The starting design was a nanobody of 126 residues that lay against its target, a bacterial Peptidase S24/S26A/S26B/S26C domain-containing protein, by way of its CDR3 loop. All structures and outcomes described here were computational predictions, and none was tested by experiment.

Target sequence: MNNTGCSAGTTEPFALRVIGDSMSPEFENGNIIIIDPAVPATHEAYVVIDYGGEILFGQYRVDEGRQWLHYLNPEHESIELLSQFEVKGVVIQRSTGRRKDLKHYNYSANQH

Starting design: EVQLVESGGGLVQPGGSLRLSCAASGRTFSIKTMAWYRQAPGKGRELVAGIDSDGSTNYADSVKGRFTISRDNAKNTLYLQMNSLRPEDTAVYYCAALGAYLSPNIVLVTGLMDYWGQGTLVTVSS

Computed backbone of the complex, before any changes:
């Protein structure tokens, strides 16, 4: 395990805080998202990616072979992914810090 | 590949100070973001402070005004100056590094980092 404190084939889920409104209304400012690196990114999954040396959060979309990082707020322009990117993980939970506002994301239905 | 080695932990009285160091080696030119995390016994790992390669810093609310993160790019070394230490600062402190910048629509809470050190124990006890 020379690269990190975690092995390259085993990574634990991690948390980020959402800032601003680019992923509104699904993800509001201040929401906590839990990202699981072990879940594969599929069409419409909410992802955290490394694109060109910047960590980005958005919705992964595939449209006729073209790949996009889509922002749910239409005031924010989506990014076409035209070069190499790395998926750091897929959002599996969103919370506001209150249990009743917790949402779990399951993407297995989209793999068919 | 990047390796991170922490040092400077120890036992200190409340109100005291410690300076943690983290020596980075390997492909250090690829590091964009570095951070200190800590994990108290029985607790989850939490961000303490982060610093980008342009010198921008961020701190957990619990340490603002007491802790200062800094980085010496010539020595490939990350520092955490910890002043006015409290018993609740007792934890294993981890150095971490990431080969990317964060976009404005997210900030770190836990994890994400590409590289982690093994940790250094800080005990604050009277």
């Amino acid at each position: 395990m020379n690269n990190t404190g975690c092995s390259a084939g085993t990574t634990e889920p991690f948390a980020l805080r959402v800032i601003g409104d680019s992923m509104s209304p699904e993800f509001e400012n201040g929401n906590i998202i839990i990202i699981d690196p072990a879940v594969p990114a599929t069409h419409e999954a909410y992802v955290v990616i490394d694109y060109g040396g910047e960590i980005l959060f958005g919705q992964y979309r595939v449209d006729e072979g073209r790949q996009w990082l889509h922002y749910l707020n239409p005031e924010h322009e989506s990014i076409e992914l035209l070069s190499q990117f790395e998926v750091k993980g897929v959002v599996i939970q969103r919370s506001t810090g209150r249990r009743k506002d917790l949402k779990h994301y399951n993407y297995s239905a989209n793999q068919h | 590949e990047v390796q991170l080695v922490e040092s400077g932990g120890g036992l200190v009285q409340p109100g005291g100070s410690l300076r943690l160091s983290c020596a980075a080696s390997g492909r250090t030119f690829s590091i964009k973001t570095m951070a200190w995390y800590r994990q108290a016994p029985g607790k989850g790992r939490e961000l303490v402070a982060g610093i980008d390669s342009d010198g921008s810093t961020n701190y957990a609310d619990s340490v603002k005004g007491r802790f200062t993160i800094s980085r010496d790019n010539a020595k490939n070394t990350l520092y955490l100056q910890m002043n006015s230490l409290r018993p609740e600062d007792t934890a294993v402190y981890y150095c971490a590094a990431l080969g990317a910048y964060l976009s404005p629509n997210i900030v770190l809470v836990t994890g994400l980092m590409d590289y982690w050190g093994q940790g250094t124990l800080v005990t604050v006890s009277s």

Residues were numbered sequentially along each chain, without an antibody numbering scheme. Much of the loop paired with the target backbone to backbone: binder Tyr101 with target Gly53 and Ile55, Ser103 with Ile55, Asn105 with Ile19, Val107 with Arg17, and Val109 and Thr110 with Ala15. Binder Ala100, Leu102, Ile106 and Leu112 gathered around target Ile55, part of a hydrophobic surface that also included the strand residues Phe14, Leu16 and Phe57. Binder Asp114 formed a salt bridge with target Lys88. Each mutant was made from, and compared with, the working design, meaning the best binder up to that point.

Predicted affinity for the target fell sharply following L102R. Binder Leu102 had rested against target Ile55, whereas the arginine mutant could not be placed on the target with confidence. A charged group was probably a poor neighbour for that hydrophobic side chain.

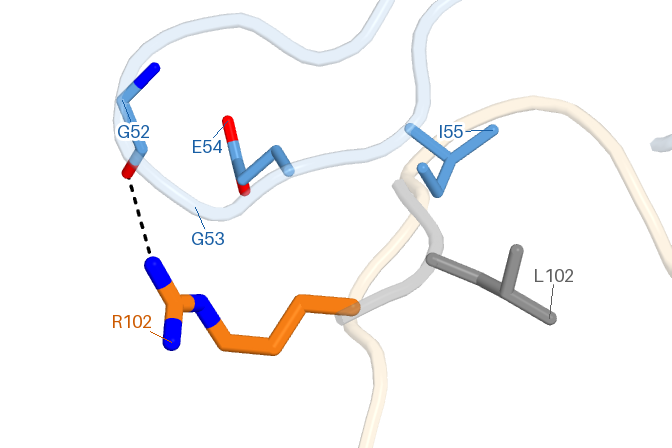
The L102R edit beside target Gly53, Glu54 and Ile55, with the old side chain in gray, the new one in orange and target residues in blue. In every panel, a dashed line is a polar contact in that particular model; the text follows the consensus of the predictions, so the two can differ.

S103I yielded a binder expected to grip the target far less firmly. Binder Ser103 had hydrogen-bonded to the backbone of target Ile55 and lain against Glu54 and Leu56, but with isoleucine no reliable binding mode emerged. Isoleucine lacks a hydroxyl and branches close to the main chain, which may have been awkward where the backbones met.

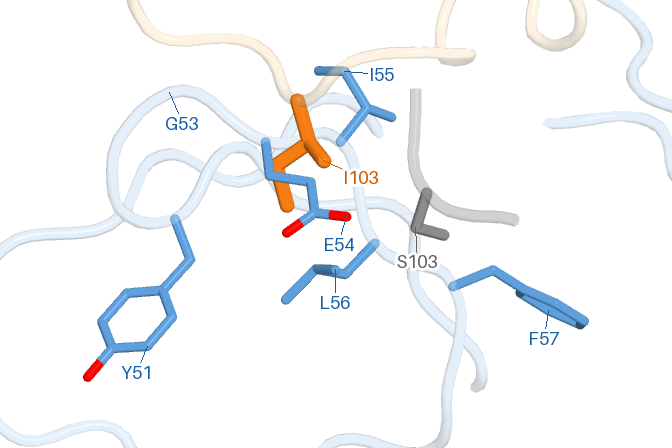
S103I laid onto the earlier design's pose, near target Glu54, Ile55 and Leu56.

The modelled interaction between the target and the L108Y mutant suffered greatly. Binder Leu108 had only grazed target Ala15 and Leu16, while the tyrosine settled against Leu16. The contacts did not explain the loss.

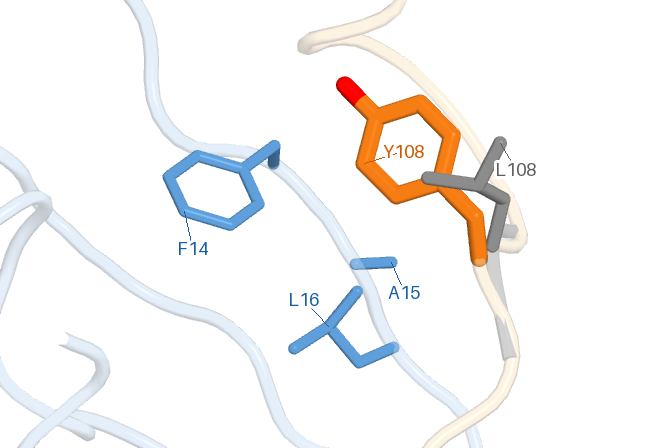
L108Y with target Phe14, Ala15 and Leu16.

D114Y was likely a setback. The salt bridge from binder Asp114 to target Lys88 gave way to a tyrosine contact with target Ser7, and binder Leu112 also lost touch with Lys88. The carboxylate may have both complemented the lysine's charge and held its side chain within reach of the leucine.

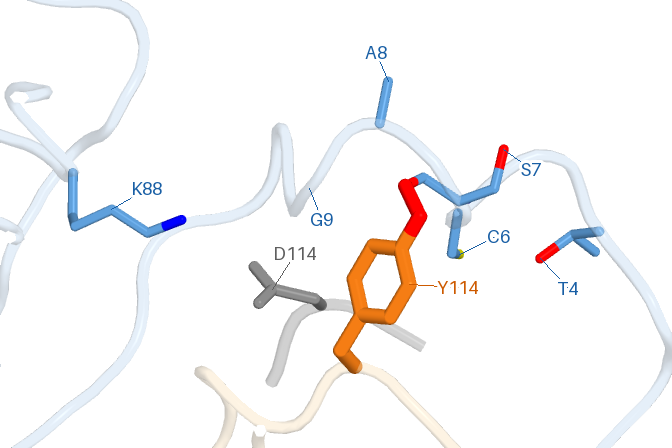
D114Y with target Ser7, its neighbours and Lys88.

Computed affinity decreased steeply following I106T/G111M. Binder Ile106 had nestled among target Leu16, Ile55 and Phe57, and binder Gly111 had just brushed target Phe14. The mutant had no dependable placement. A smaller, polar residue in that hydrophobic cluster was a plausible cause, as was new bulk in place of glycine, but the effects could not be separated.

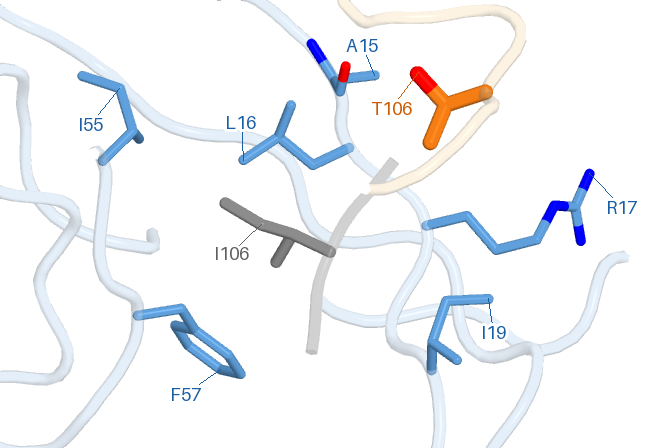
I106T superimposed on the earlier design's pose, among target Leu16, Ile55 and Phe57.

S103K gave a binder predicted to hold the target less firmly. The lysine formed a salt bridge with target Glu54 and lay along Ile55 and Leu56, while binder Ala100 and Leu112 gained contacts with target Glu54 and Leu16, respectively. However, the serine's hydrogen bonds to the Ile55 backbone were gone, and the new charge pair apparently did not make up for them.

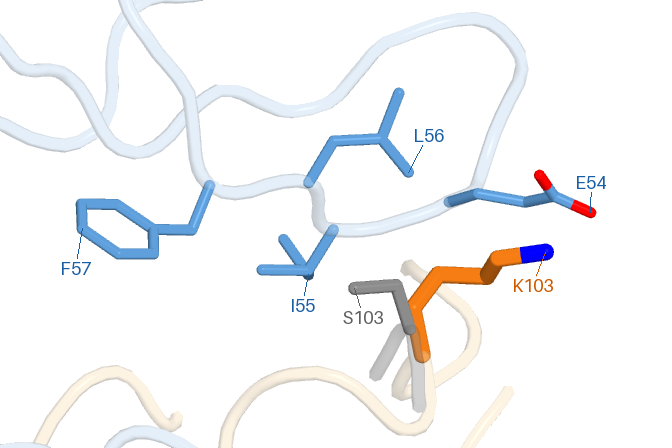
S103K alongside target Glu54, Ile55, Leu56 and Phe57.

The predicted interaction suffered badly in the A100F/V109M mutant. Both binder positions kept their contacts, with Phe100 additionally reaching target Asp50 and Met109 reaching target Ile32. The larger side chains may have fitted poorly despite touching more of the target, but neither edit could be blamed individually.

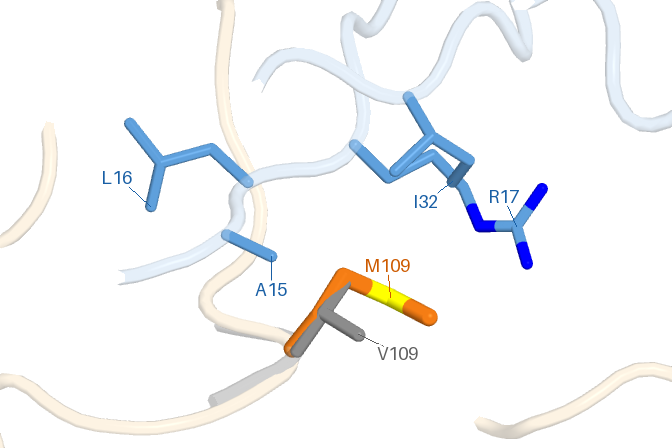
V109M with target Ala15, Leu16, Arg17 and Ile32.

A100Y was likely a step backward. The tyrosine retained the alanine's contacts with target Gly53 and Ile55, extended to Asp50 and Lys88, and hydrogen-bonded to the lysine. Binder Tyr101 gained a contact with target Glu54, but binder Leu112 lost its contact with Lys88. Bulk at position 100 may therefore have disturbed the neighbouring packing.

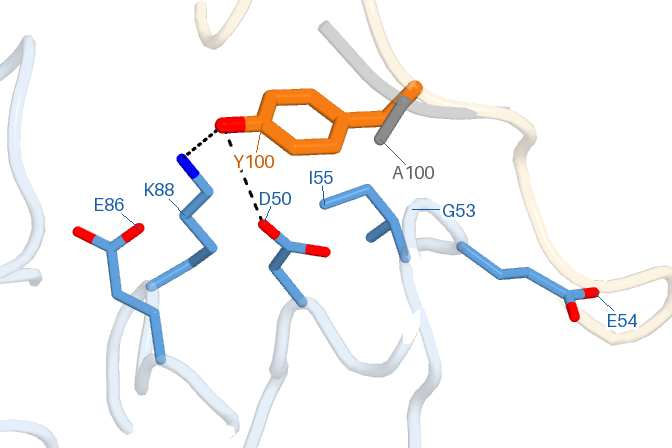
A100Y with target Asp50, Gly53, Ile55 and Lys88.

Predicted affinity increased following N105D, and this mutant became the working design. Binder Asp105 kept the backbone pairing with target Ile19 and the hydrogen bond to Ser22, but gave up the asparagine's packing and hydrogen bond with Phe57. Contacts of binder Leu102 with target Ile55 and binder Ser103 with target Leu56 also disappeared. A carboxylate might accept a stronger hydrogen bond from Ser22, although the contacts alone did not account for the gain.

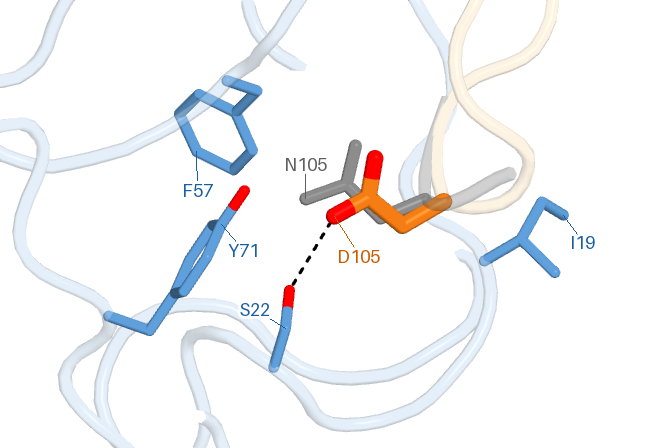
N105D with target Ile19, Ser22, Phe57 and Tyr71.

I106A yielded a binder expected to grip much less firmly than the new working design. Binder Ile106 had spanned target Leu16, Ile55 and Phe57, and once it was shortened no convincing complex was obtained. A methyl group was presumably too small to cover this hydrophobic patch.

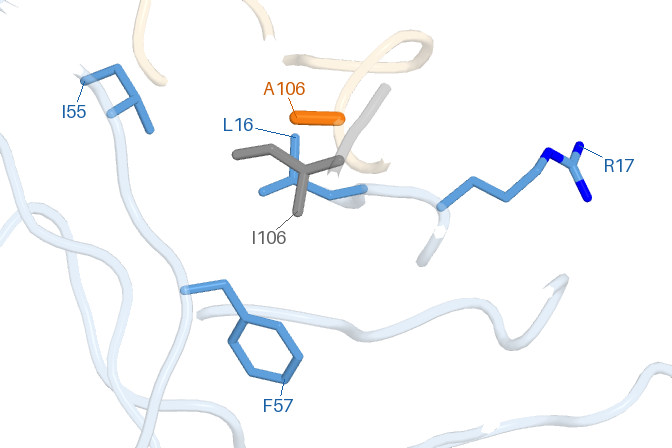
I106A laid onto the earlier design's pose, facing target Leu16, Ile55 and Phe57.

The computed interaction with the I106Y mutant also suffered severely. With tyrosine replacing the isoleucine that had met target Leu16, Ile55 and Phe57, the binder's position became uncertain. Taken with the alanine and threonine mutants, this suggested that the site required a particular size and shape as well as hydrophobicity.

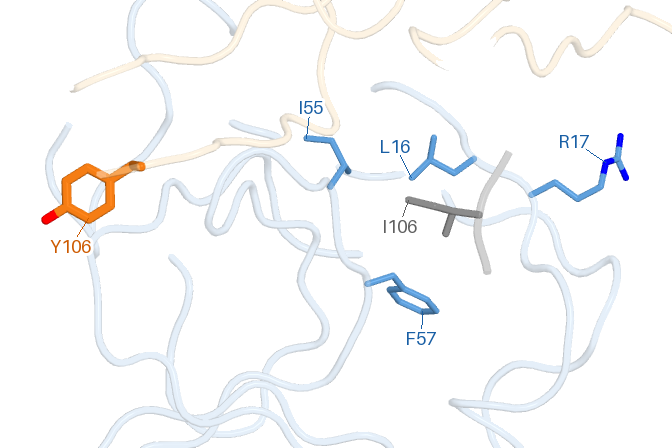
I106Y overlaid on the earlier design's pose, with target Leu16, Arg17, Ile55 and Phe57.

S103R was likely a major setback. Binder Ser103 had touched target Glu54 and hydrogen-bonded to the Ile55 backbone, whereas the arginine mutant found no well-defined binding mode. As with lysine, a nearby glutamate did not make a positive charge beneficial, and the position seemed to favor a small hydrogen-bonding residue.

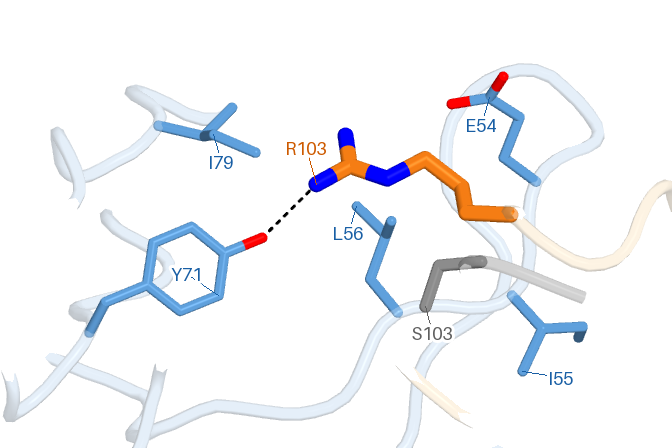
S103R with target Glu54, Ile55, Leu56, Tyr71 and Ile79.

Modelled affinity rose following G99L/V107Q, and both edits joined N105D in the working design. Binder Leu99, like the glycine, made no persistent contact with the target, and Gln107 preserved the valine's backbone pairing with target Arg17 and its packing against Ile19. Elsewhere, binder Leu102 regained target Ile55 and binder Leu112 reached target Leu16. The edits may have acted by adjusting the loop's conformation, but neither was tested alone.

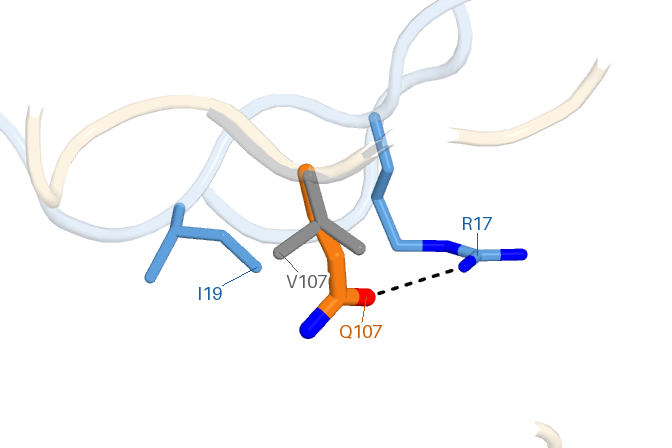
V107Q beside target Arg17 and Ile19.

Q107I/L112I produced a binder predicted to hold the target far less firmly. Binder Ile107 made the same contacts as the glutamine, while Ile112 kept target Phe14, Ile55 and Lys88 but lost Leu16. Moving the branch point at position 112 may have spoiled the fit, though the removal of Gln107 could also have contributed.

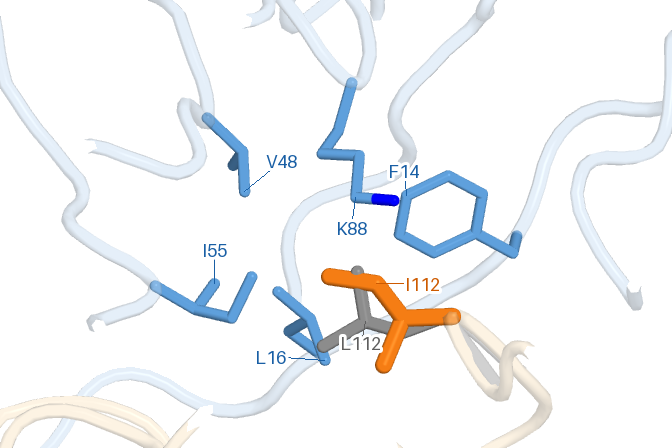
L112I among target Phe14, Leu16, Val48, Ile55 and Lys88.

The predicted interaction was essentially unaffected by the reversion D105N, and the working design kept Asp105. The asparagine maintained the bonds to target Ile19 and Ser22 and recovered its packing and hydrogen bond with Phe57. The earlier advantage of aspartate thus did not recur alongside G99L/V107Q, suggesting that it depended on the rest of the loop.

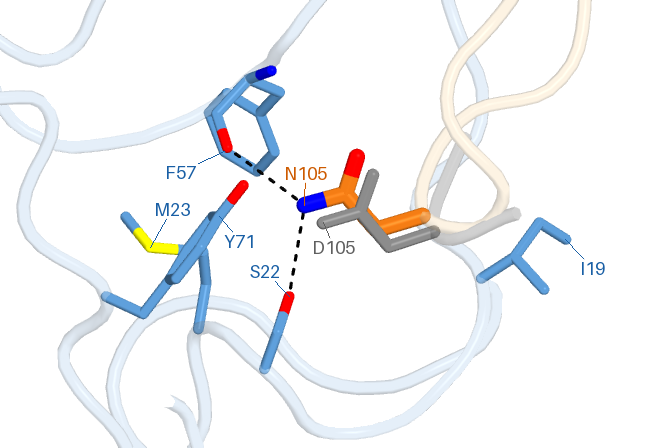
D105N with target Ile19, Ser22, Met23, Phe57 and Tyr71.

D105M/Q107Y was likely a serious setback. Binder Asp105 had bonded to target Ile19 and Ser22, and binder Gln107 had engaged target Arg17 and Ile19, but the mutant could not be positioned reliably. Methionine was a poor substitute as a hydrogen-bond partner for Ser22, which offered one possible explanation; the bulk of the tyrosine offered another.

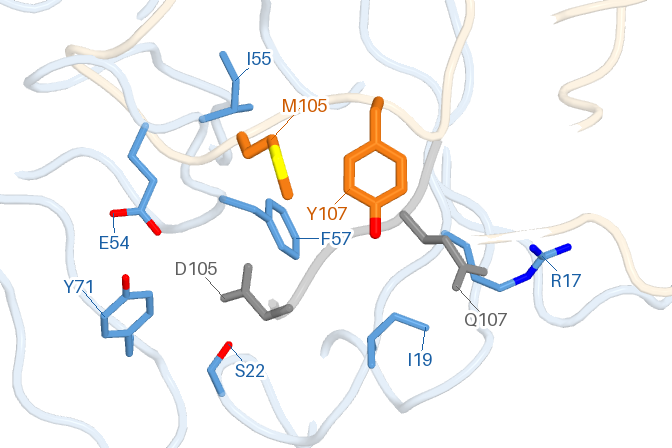
D105M/Q107Y laid onto the earlier design's pose, near target Arg17, Ile19, Ser22 and Phe57.

Computed affinity dropped greatly following Y101T/L102Y. Binder Thr101 preserved the backbone pairing with target Gly53 and Ile55, and Tyr102 touched target Leu16 as well as Ile55. Binder Ile106 gained target Leu56, but binder Thr110 and Leu112 lost their packing against target Ala15 and Leu16, respectively. The new ring may have displaced Leu112, although a cost from removing Tyr101 could not be excluded.

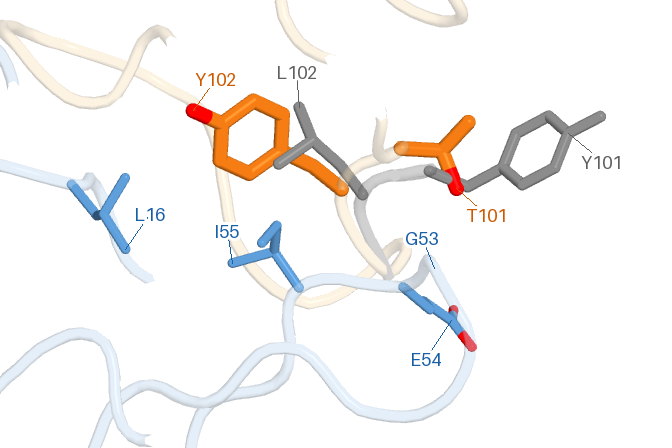
Y101T/L102Y with target Leu16, Gly53, Glu54 and Ile55.

A100K yielded a binder expected to grip the target much less firmly. The lysine kept the contacts with target Gly53 and Ile55 and added a salt bridge to Asp50. Meanwhile, binder Ser103 lost its contact with target Glu54 and its side-chain hydrogen bond to the Ile55 backbone, and binder Leu112 parted from target Leu16. As with tyrosine, a larger residue here appeared to gain contacts at its neighbours' expense.

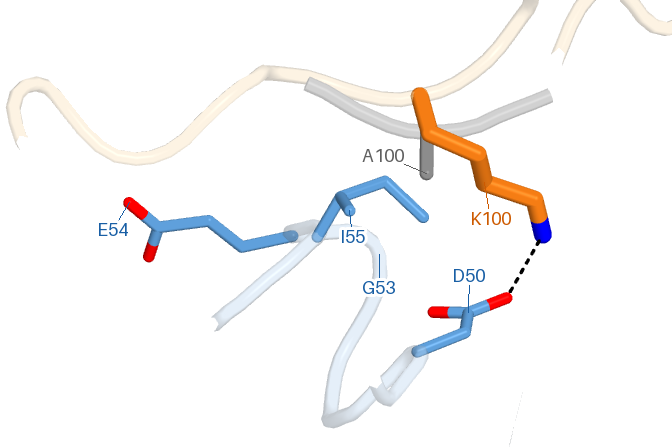
A100K with target Asp50, Gly53, Glu54 and Ile55.

The best design overall was therefore G99L/N105D/V107Q. It was predicted to bind far better than the starting design, and its interface was modelled with confidence.

Final design: EVQLVESGGGLVQPGGSLRLSCAASGRTFSIKTMAWYRQAPGKGRELVAGIDSDGSTNYADSVKGRFTISRDNAKNTLYLQMNSLRPEDTAVYYCAALLAYLSPDIQLVTGLMDYWGQGTLVTVSS

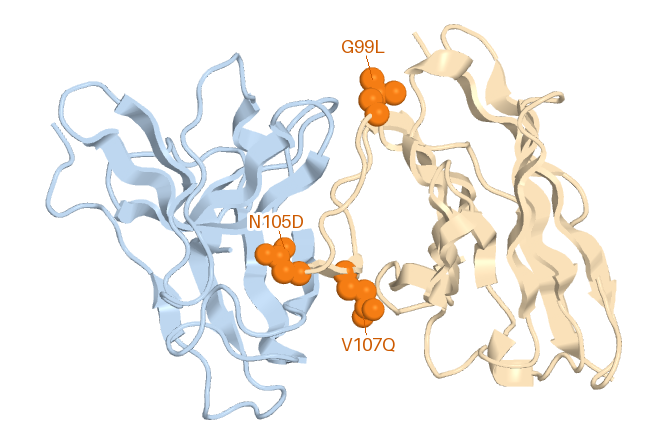
The whole final complex, with the target in pale blue, the binder in pale orange and the side chains changed by G99L/N105D/V107Q as orange spheres.

Taken together, the predictions favored a CDR3 that paired with the target backbone through binder positions 101, 103, 105, 107, 109 and 110 and surrounded target Ile55 with aliphatic side chains. Single edits supported a small alanine at binder position 100, leucine at 102 and 108, a hydrogen-bonding serine at 103, isoleucine at 106 and an aspartate at 114 opposite target Lys88. Position 105 suited a short polar partner for target Ser22, with aspartate and asparagine comparable in the final loop. Binder Leu99 and Gln107 were favored as a pair, while the case for keeping Tyr101, Val109, Gly111 and Leu112 rested on combined edits only.

The predictions disfavored bulk at binder positions 100 and 103, positive charge at 100, 102 and 103, tyrosine at 108 or 114, and either shrinking or enlarging Ile106. New salt bridges to target Asp50 or Glu54 came with lost hydrogen bonding to the Ile55 backbone and with weaker predicted binding. Against this target, the models favored preserving the backbone pairing and the close hydrophobic fit over reaching for additional contacts.